# Fitting a minibinder to a basic surface on a DUF3037 protein

How does a binder hold a surface where positive charges surround nonpolar groups and exposed backbone? Lysine and arginine invite acidic partners, but water competes for those charges, and nonpolar groups need a matching shape. This is the problem posed by our target, a DUF3037 domain-containing protein from Bacteroidota.

Target sequence: MQELKIYEYAVIRLVPKVEREEFFNIGLVMFSKREKYIRVEFHLCPNKFQLMHSKLDYDDVQKNLENFRHVAHGDKAGGEIATFDIPERFRWLTAVRSSVVQTSRPHPGKTRDLDGTFERLFEELVK

Starting minibinder, 89 residues: MSFVLLLLSFAYEDPEEAEEVAEEFRAQARDPGASWLFPEEDYPLHSDDGDDEEENIEAAIMLFEDVAEDYPELAPVAERVIRRLRELL

Here is the predicted structure of the unmutated complex.
Amino acid sequence: MQELKIYEYAVIRLVPKVEREEFFNIGLVMFSKREKYIRVEFHLCPNKFQLMHSKLDYDDVQKNLENFRHVAHGDKAGGEIATFDIPERFRWLTAVRSSVVQTSRPHPGKTRDLDGTFERLFEELVK
Amino acid sequence: MSFVLLLLSFAYEDPEEAEEVAEEFRAQARDPGASWLFPEEDYPLHSDDGDDEEENIEAAIMLFEDVAEDYPELAPVAERVIRRLRELL
């Protein structure tokens, strides 16, 4: 029997110039407190990056995304924040900040299949 | 509508009653970390399978239980709402 689960997701955004109020969806983070679940995936290939016509360095962006993943997964490479519990890490990752890599605000949801919902949201919102 | 107001709509058919309870949550929220409950924009409850009333009630109960645990100052009002939601099941 699959139990009903609650979750929150946020879209991960690349923001080349904050003053232009433009952003590109490049990933997804999803979290469920009760299921002890956090999952991050990105989609930013060189072709997509070139179409943005930004002055950003692709390798620097990738380094920021890897740090995002380290924090989400609780890897030691993610520093002190990565040692926090999953709910705290999610709240930190989705907090409002002035940086090139940001997220949408979290959106709540319900599902009986967290990974399935993640994959559908990723396909719909990121790809 | 605020996220807490969305959840309260599953418990209270009367929008004015739901708003009164939402105001109680806002008045009692002392922890700045609870501000995510009160966004100014609409905040839907995402679902792949459409709008199942019983599932929405179950999800709301789960979310208010988490709120009561995470923000003890909100526990009295959250627990009252949880009791009402359970009566609807």

All structures and binding effects here come from computation rather than experiment. Each step makes one mutation in the parent, the best design so far, and only a mutation that improves on it is carried forward.

## Step 1: Tyr43Arg

Tyr43, in a binder loop, lies against target Arg105, Pro106, His107 and Pro108 and hydrogen-bonds to the Pro106 backbone. What happens when arginine replaces it?

Result: Predicted affinity is about the same, and the parent stays. Arg43 makes no lasting contact with the target, which suggests that the tyrosine contributes less than its contacts imply.

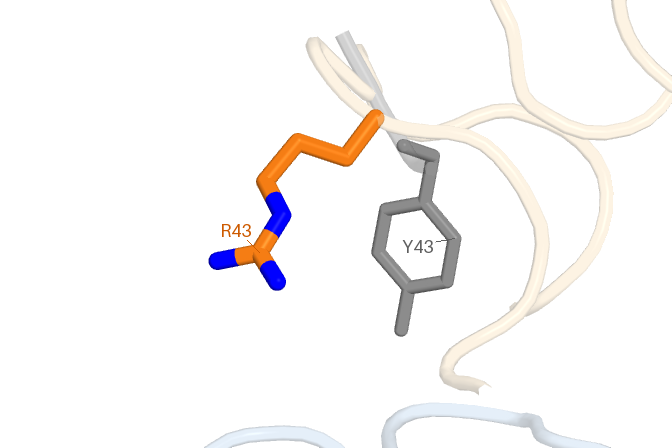
Tyr43Arg, with the old binder overlaid on the new pose, shows the old side chain in gray and the new in orange; target residues, blue in other close-ups, are too distant to draw. The close-ups each come from a single predicted structure, whose polar contacts are dashed; the text goes by what most predictions agree on, which may be fewer bonds.

## Step 2: Ala59Leu

Ala59, on binder helix 4, rests against Lys110 in a target strand. Would leucine's larger nonpolar surface help?

Result: Predicted affinity is far lower, and the binder cannot be placed reliably on the target. A likely explanation is that the helix sits too close to the strand to admit leucine.

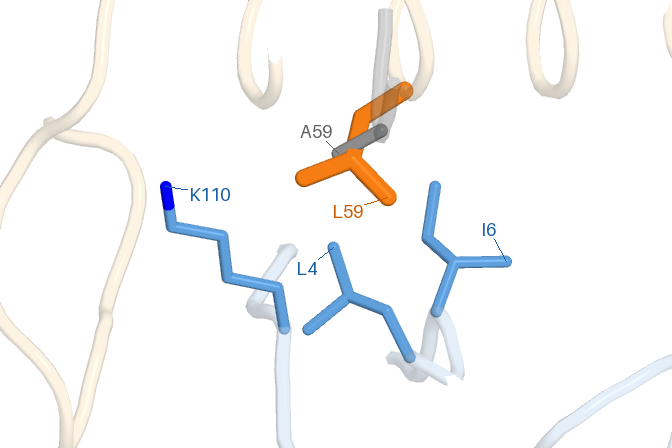
Ala59Leu is shown with target Leu4, Ile6 and Lys110.

## Step 3: Phe3Leu

Phe3, on binder helix 1, touches target Pro108. Aromatic rings often pair well with proline, so how does leucine compare?

Result: The mutation leaves predicted affinity essentially unchanged. Leu3 still meets Pro108, although binder Tyr43 loses its packing against target Pro106. A nonaromatic hydrocarbon appears sufficient here.

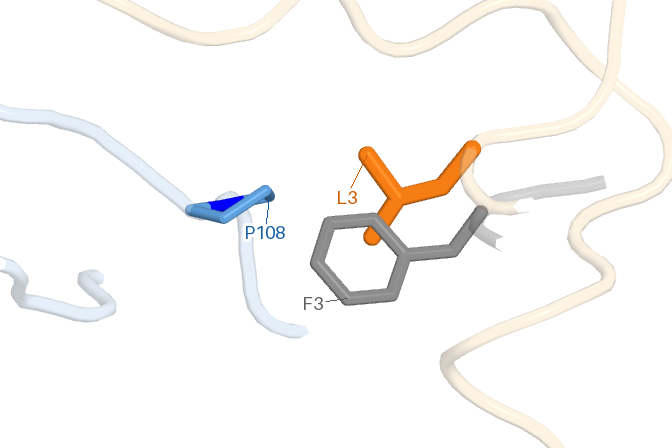
Phe3Leu is shown beside target Pro108.

## Step 4: Ala59Gln

Return to binder Ala59 and its contact with target Lys110. How does glutamine, flexible and able to form hydrogen bonds, fare here?

Result: Glutamine gives much lower predicted affinity, with no dependable model of the complex. Since polar and nonpolar replacements both fare badly, size is the probable obstacle.

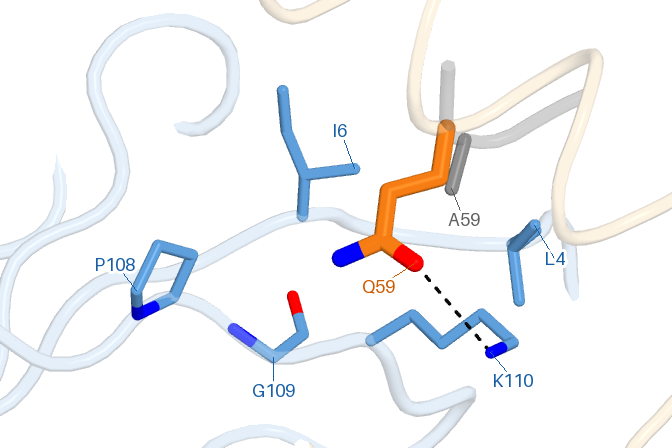
Ala59Gln appears with target Leu4, Ile6, Pro108, Gly109 and Lys110.

## Step 5: Glu69Asp

Glu69, on binder helix 4, forms a salt bridge with target Lys33. Does shortening the acid by one methylene group matter?

Result: Predicted affinity holds steady. Asp69 keeps the salt bridge, perhaps because the flexible lysine can make up the distance.

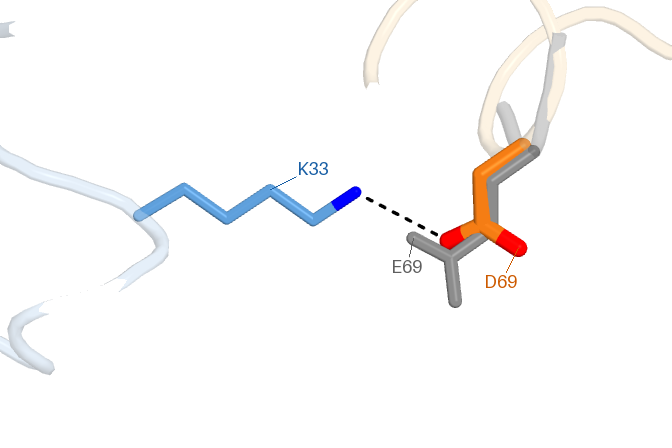
Glu69Asp is drawn with target Lys33.

## Step 6: Met62Arg

Met62, on binder helix 4, nestles against target Ile6 and Arg34, and its backbone hydrogen-bonds to Arg34. Can arginine, also long and flexible, take its place?

Result: Predicted affinity is far lower, and the binding arrangement becomes uncertain. Arginine would put a charge beside nonpolar Ile6 and positive Arg34, plausibly a poor match for both.

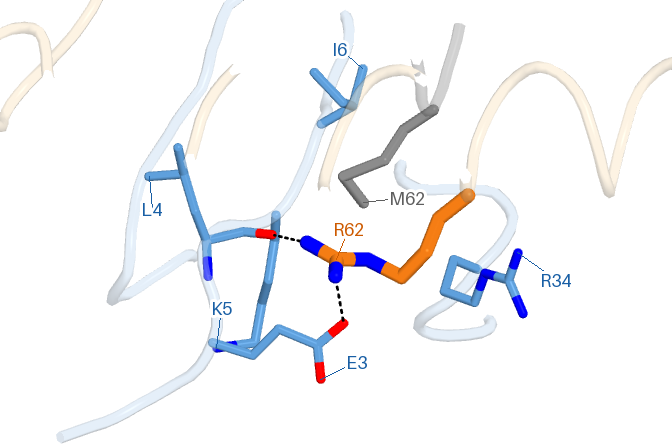
Met62Arg is shown with target Glu3, Leu4, Lys5, Ile6 and Arg34.

## Step 7: Glu55Asn

Glu55, on binder helix 4, lies against target Leu4 and Lys110 and forms salt bridges with Lys110 and Arg112. What does a shorter, neutral amide do?

Result: There is little change in predicted affinity. Asn55 keeps the packing and hydrogen-bonds to Arg112. Binder Asn56 gains a hydrogen bond to target Lys110, and binder Met62 reaches Leu4. Meanwhile, binder Tyr43 stops packing against target Pro106, and binder His46 lets go of target Tyr7 and Leu121. The gains may offset the losses.

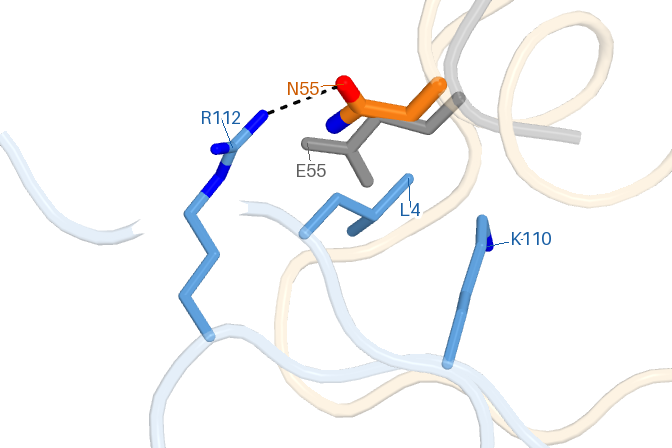
Glu55Asn appears with target Leu4, Lys110 and Arg112.

## Step 8: Met62Glu

Binder Met62 touches both Ile6 and the positive Arg34 of the target. Would a negative side chain suit these neighbours?

Result: With glutamate, predicted affinity is much lower and no reliable bound arrangement emerges. Charges of both signs are penalized, which suggests that methionine's nonpolar packing matters.

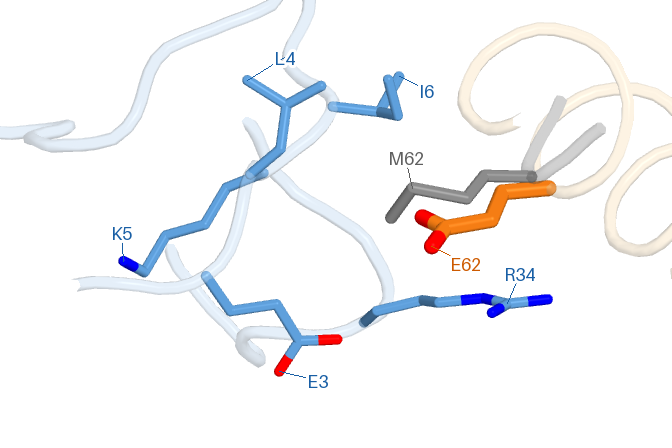
Met62Glu is drawn with target Glu3, Leu4, Lys5, Ile6 and Arg34.

## Step 9: His46Asn

His46, in the binder loop, hydrogen-bonds to target Tyr7 and touches Tyr9 and Leu121. Its backbone pairs with the target backbone at Pro108 and Lys110. What follows if asparagine replaces it?

Result: Predicted affinity is roughly unchanged. Asn46 loses the side-chain contacts but keeps the backbone hydrogen bonds, so the main chain may be the important part of this residue.

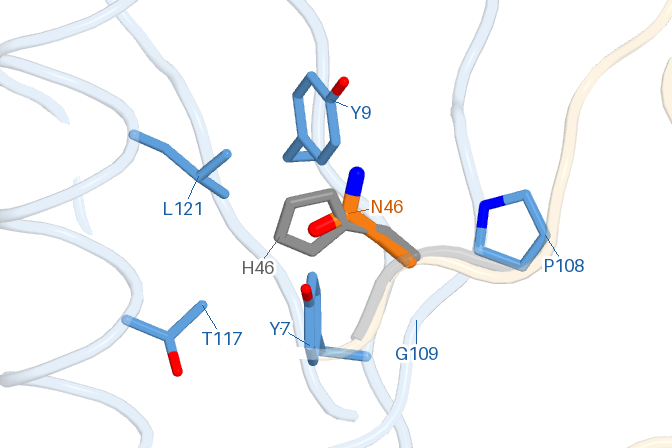
His46Asn is shown with target Tyr7, Tyr9, Pro108, Gly109, Thr117 and Leu121.

## Step 10: Asp66Met

Asp66, on binder helix 4, makes a salt bridge with target Arg34. How does uncharged methionine compare?

Result: The variant and parent have similar predicted affinity. Met66 lies against target Ile6, Lys33 and Arg34, while binder Met62 loses its packing and backbone hydrogen bond with Arg34. The new nonpolar contact may compensate for what is given up.

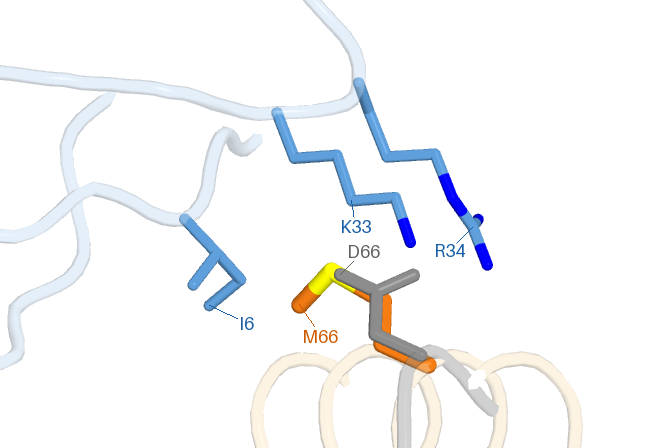
Asp66Met appears with target Ile6, Lys33 and Arg34.

## Step 11: Asp70Glu

Asp70, on binder helix 4, pairs with the charge of target Lys33. What does a longer reach bring?

Result: Predicted affinity stays level. Glu70 switches to target Arg91, packing against it and forming a salt bridge. Binder Trp36 takes over from Tyr43 in packing against target Pro106. One basic partner seems about as useful as the other.

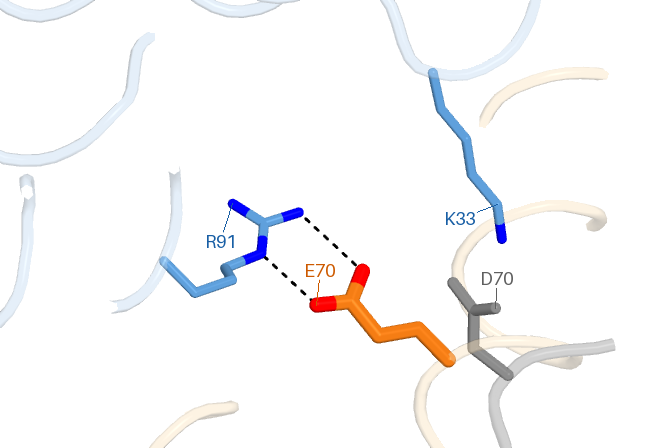
Asp70Glu is drawn with target Lys33 and Arg91.

## Step 12: Glu41Gly

The parent is still the starting design, whose loop residue Glu41 touches target Arg105 and forms a salt bridge with it. What happens when glycine removes the side chain?

Result: Predicted affinity is higher, and Glu41Gly is carried forward. Gly41 has no persistent target contact, and binder Tyr43 loses its packing against target Pro106, so the contacts do not explain the gain. Glycine may let the loop adopt a less strained shape.

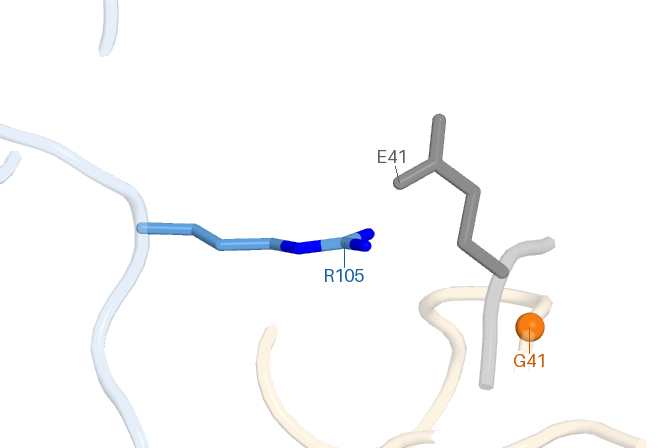
Glu41Gly is shown with target Arg105.

## Step 13: Glu55His

In the new parent, Glu55 still touches target Leu4 and Lys110 and makes salt bridges with Lys110 and Arg112. Can histidine serve here?

Result: Predicted affinity is far lower. His55 keeps the packing and hydrogen-bonds to Arg112, which also gains a salt bridge from binder Asp49. Binder His46 loses target Tyr7 and Leu121. Asparagine made much the same contacts without a penalty, so lost charge alone is an unlikely cause. The bulkier ring or the different parent may be responsible.

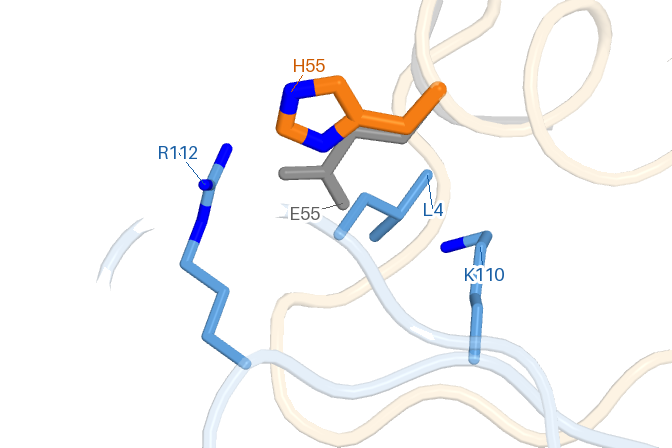
Glu55His appears with target Leu4, Lys110 and Arg112.

## Step 14: Trp36Arg

Trp36, on binder helix 3, leans on target Arg91 and Pro108 in this parent. What comes of exchanging its broad ring for a positive charge?

Result: The exchange gives lower predicted affinity. Arg36 forms a salt bridge with target Glu8 but loses the packing. That bridge probably cannot repay the lost surface, and Arg91 may repel the new charge.

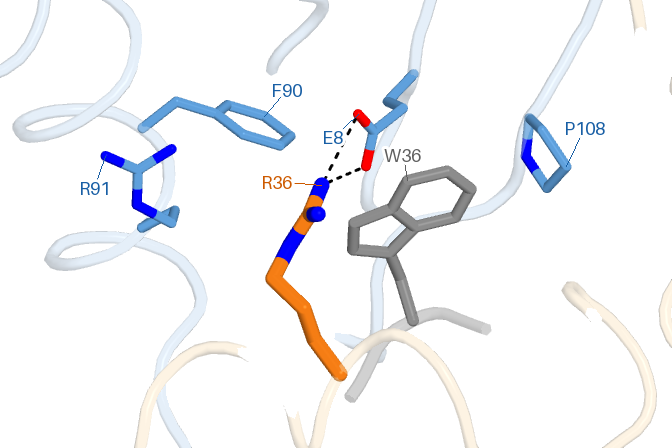
Trp36Arg is drawn with target Glu8, Phe90, Arg91 and Pro108.

## Step 15: Met62Glu

With Gly41 in the binder, Met62 contacts target Leu4, Ile6 and Arg34 and keeps its backbone hydrogen bond to Arg34. Does glutamate behave differently in this parent?

Result: Once again predicted affinity is far lower, and the complex cannot be modelled with confidence. The repeat points to a local cost, probably that of taking a charge out of water.

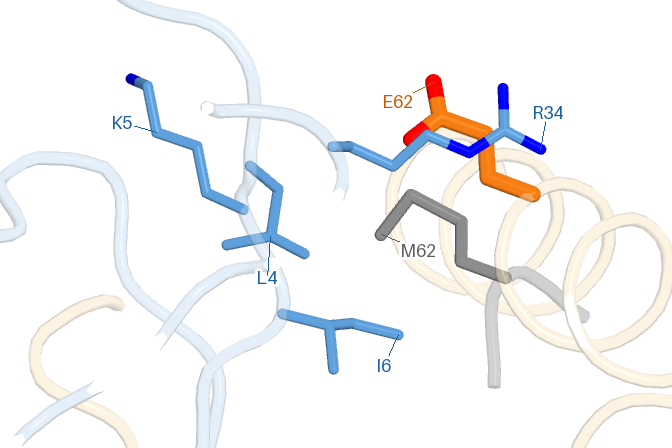
Met62Glu is shown with target Leu4, Lys5, Ile6 and Arg34.

## Step 16: Glu58Lys

Glu58, on binder helix 4, only grazes target Leu4. Does reversing its charge matter near so basic a surface?

Result: Predicted affinity hardly moves, and the parent is kept. Lys58 brushes Leu4 just as lightly, and presumably either charge remains mostly in water.

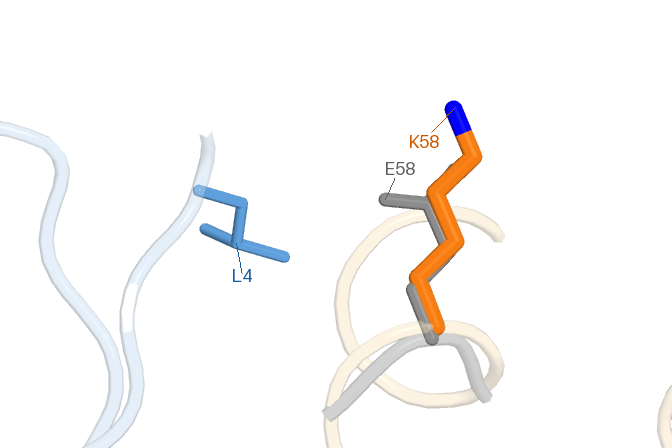
Glu58Lys appears beside target Leu4.

## Step 17: Pro39Gly

Pro39, in the binder loop, sits against target Arg105. What happens when the most constrained residue gives way to the most flexible?

Result: Glycine brings higher predicted affinity, and Pro39Gly joins Glu41Gly in the parent. Gly39 scarcely reaches Arg105, but binder Phe3 gains contact with target His107, and binder Leu63 with target Pro108. A freer loop may allow the helices to settle against that strand.

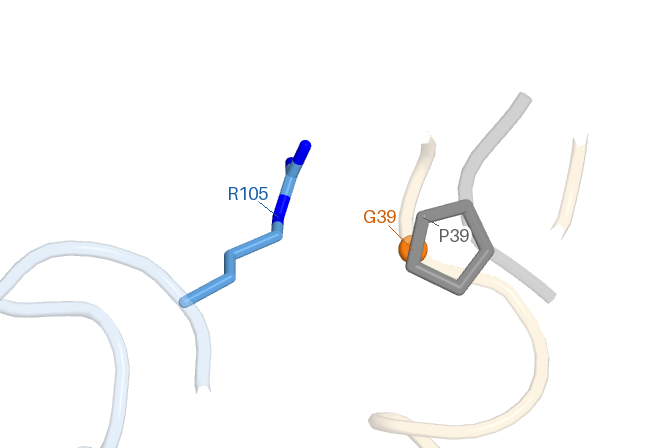
Pro39Gly is drawn with target Arg105.

## Step 18: Pro44Lys

Pro44, in the same binder loop, makes only glancing contact with target His107 and Pro108. How does lysine fare?

Result: Predicted affinity is higher, and the mutation is kept. Lys44 itself only skims Pro108. Binder Phe3 adds contacts with target Glu8 and Pro106, and binder Leu6 meets Pro108. In exchange, binder Trp36 leaves Pro108, and binder His46 loses target Tyr7 and Leu121. The benefit may come from releasing proline's constraint, though this mutation cannot separate that from adding lysine.

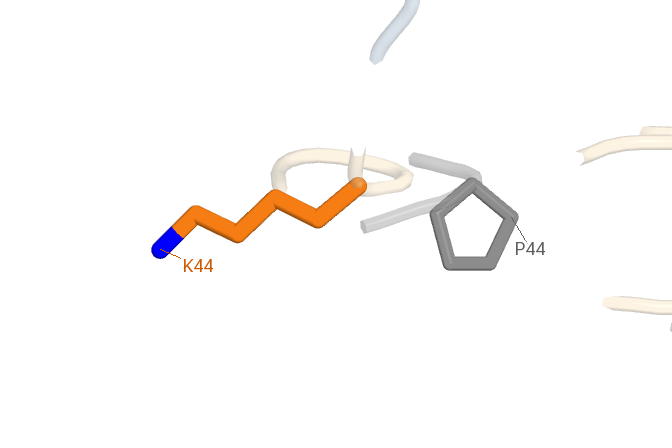
Pro44Lys is shown with no target residue near enough to draw.

## The design with Pro39Gly, Glu41Gly and Pro44Lys

The best design overall carries these three loop mutations. Its predicted affinity is far higher than that of the starting design, and its interface is modelled with confidence.

Final sequence: MSFVLLLLSFAYEDPEEAEEVAEEFRAQARDPGASWLFGEGDYKLHSDDGDDEEENIEAAIMLFEDVAEDYPELAPVAERVIRRLRELL

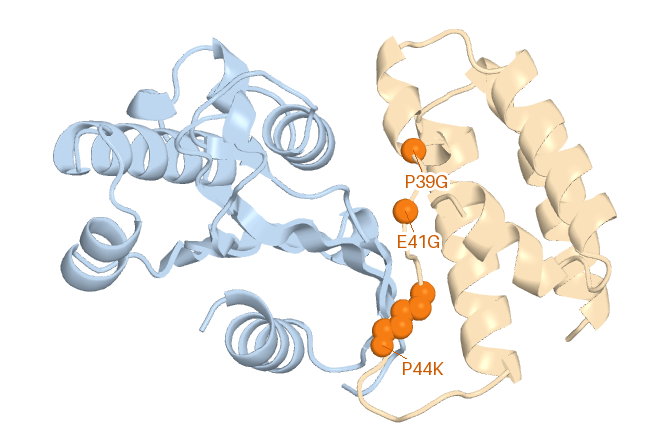
The whole final complex shows the target in pale blue, the binder in pale orange and the side chains that differ from the start as orange spheres.

## What does this target want from a binder?

The predictions favor a close fit along binder helix 4: a small alanine at position 59 against target Lys110, and a nonpolar methionine at 62 against target Ile6 and Arg34. Binder position 55 accepts glutamate or, in the starting design, asparagine. They also favor tryptophan over arginine at binder position 36, beside target Arg91, while phenylalanine or leucine at 3 can cover target Pro108.

In the modelled loop, binder residue 46 pairs its backbone with target Pro108 and Lys110, as either histidine or asparagine. Binder Leu45 lies along that strand and Asp48 forms a salt bridge with target Arg120, though neither is tested by mutation. Binder acids at 65, 66, 69 and 70 meet target Lys33 and Arg34, and the single changes tried among them make little difference.

The predictions argue against bulk at binder position 59, either charge at 62, histidine at 55 and arginine at 36. They favor glycine at 39 and 41 and lysine in place of proline at 44, plausibly because a more pliable loop helps the rest of the binder fit.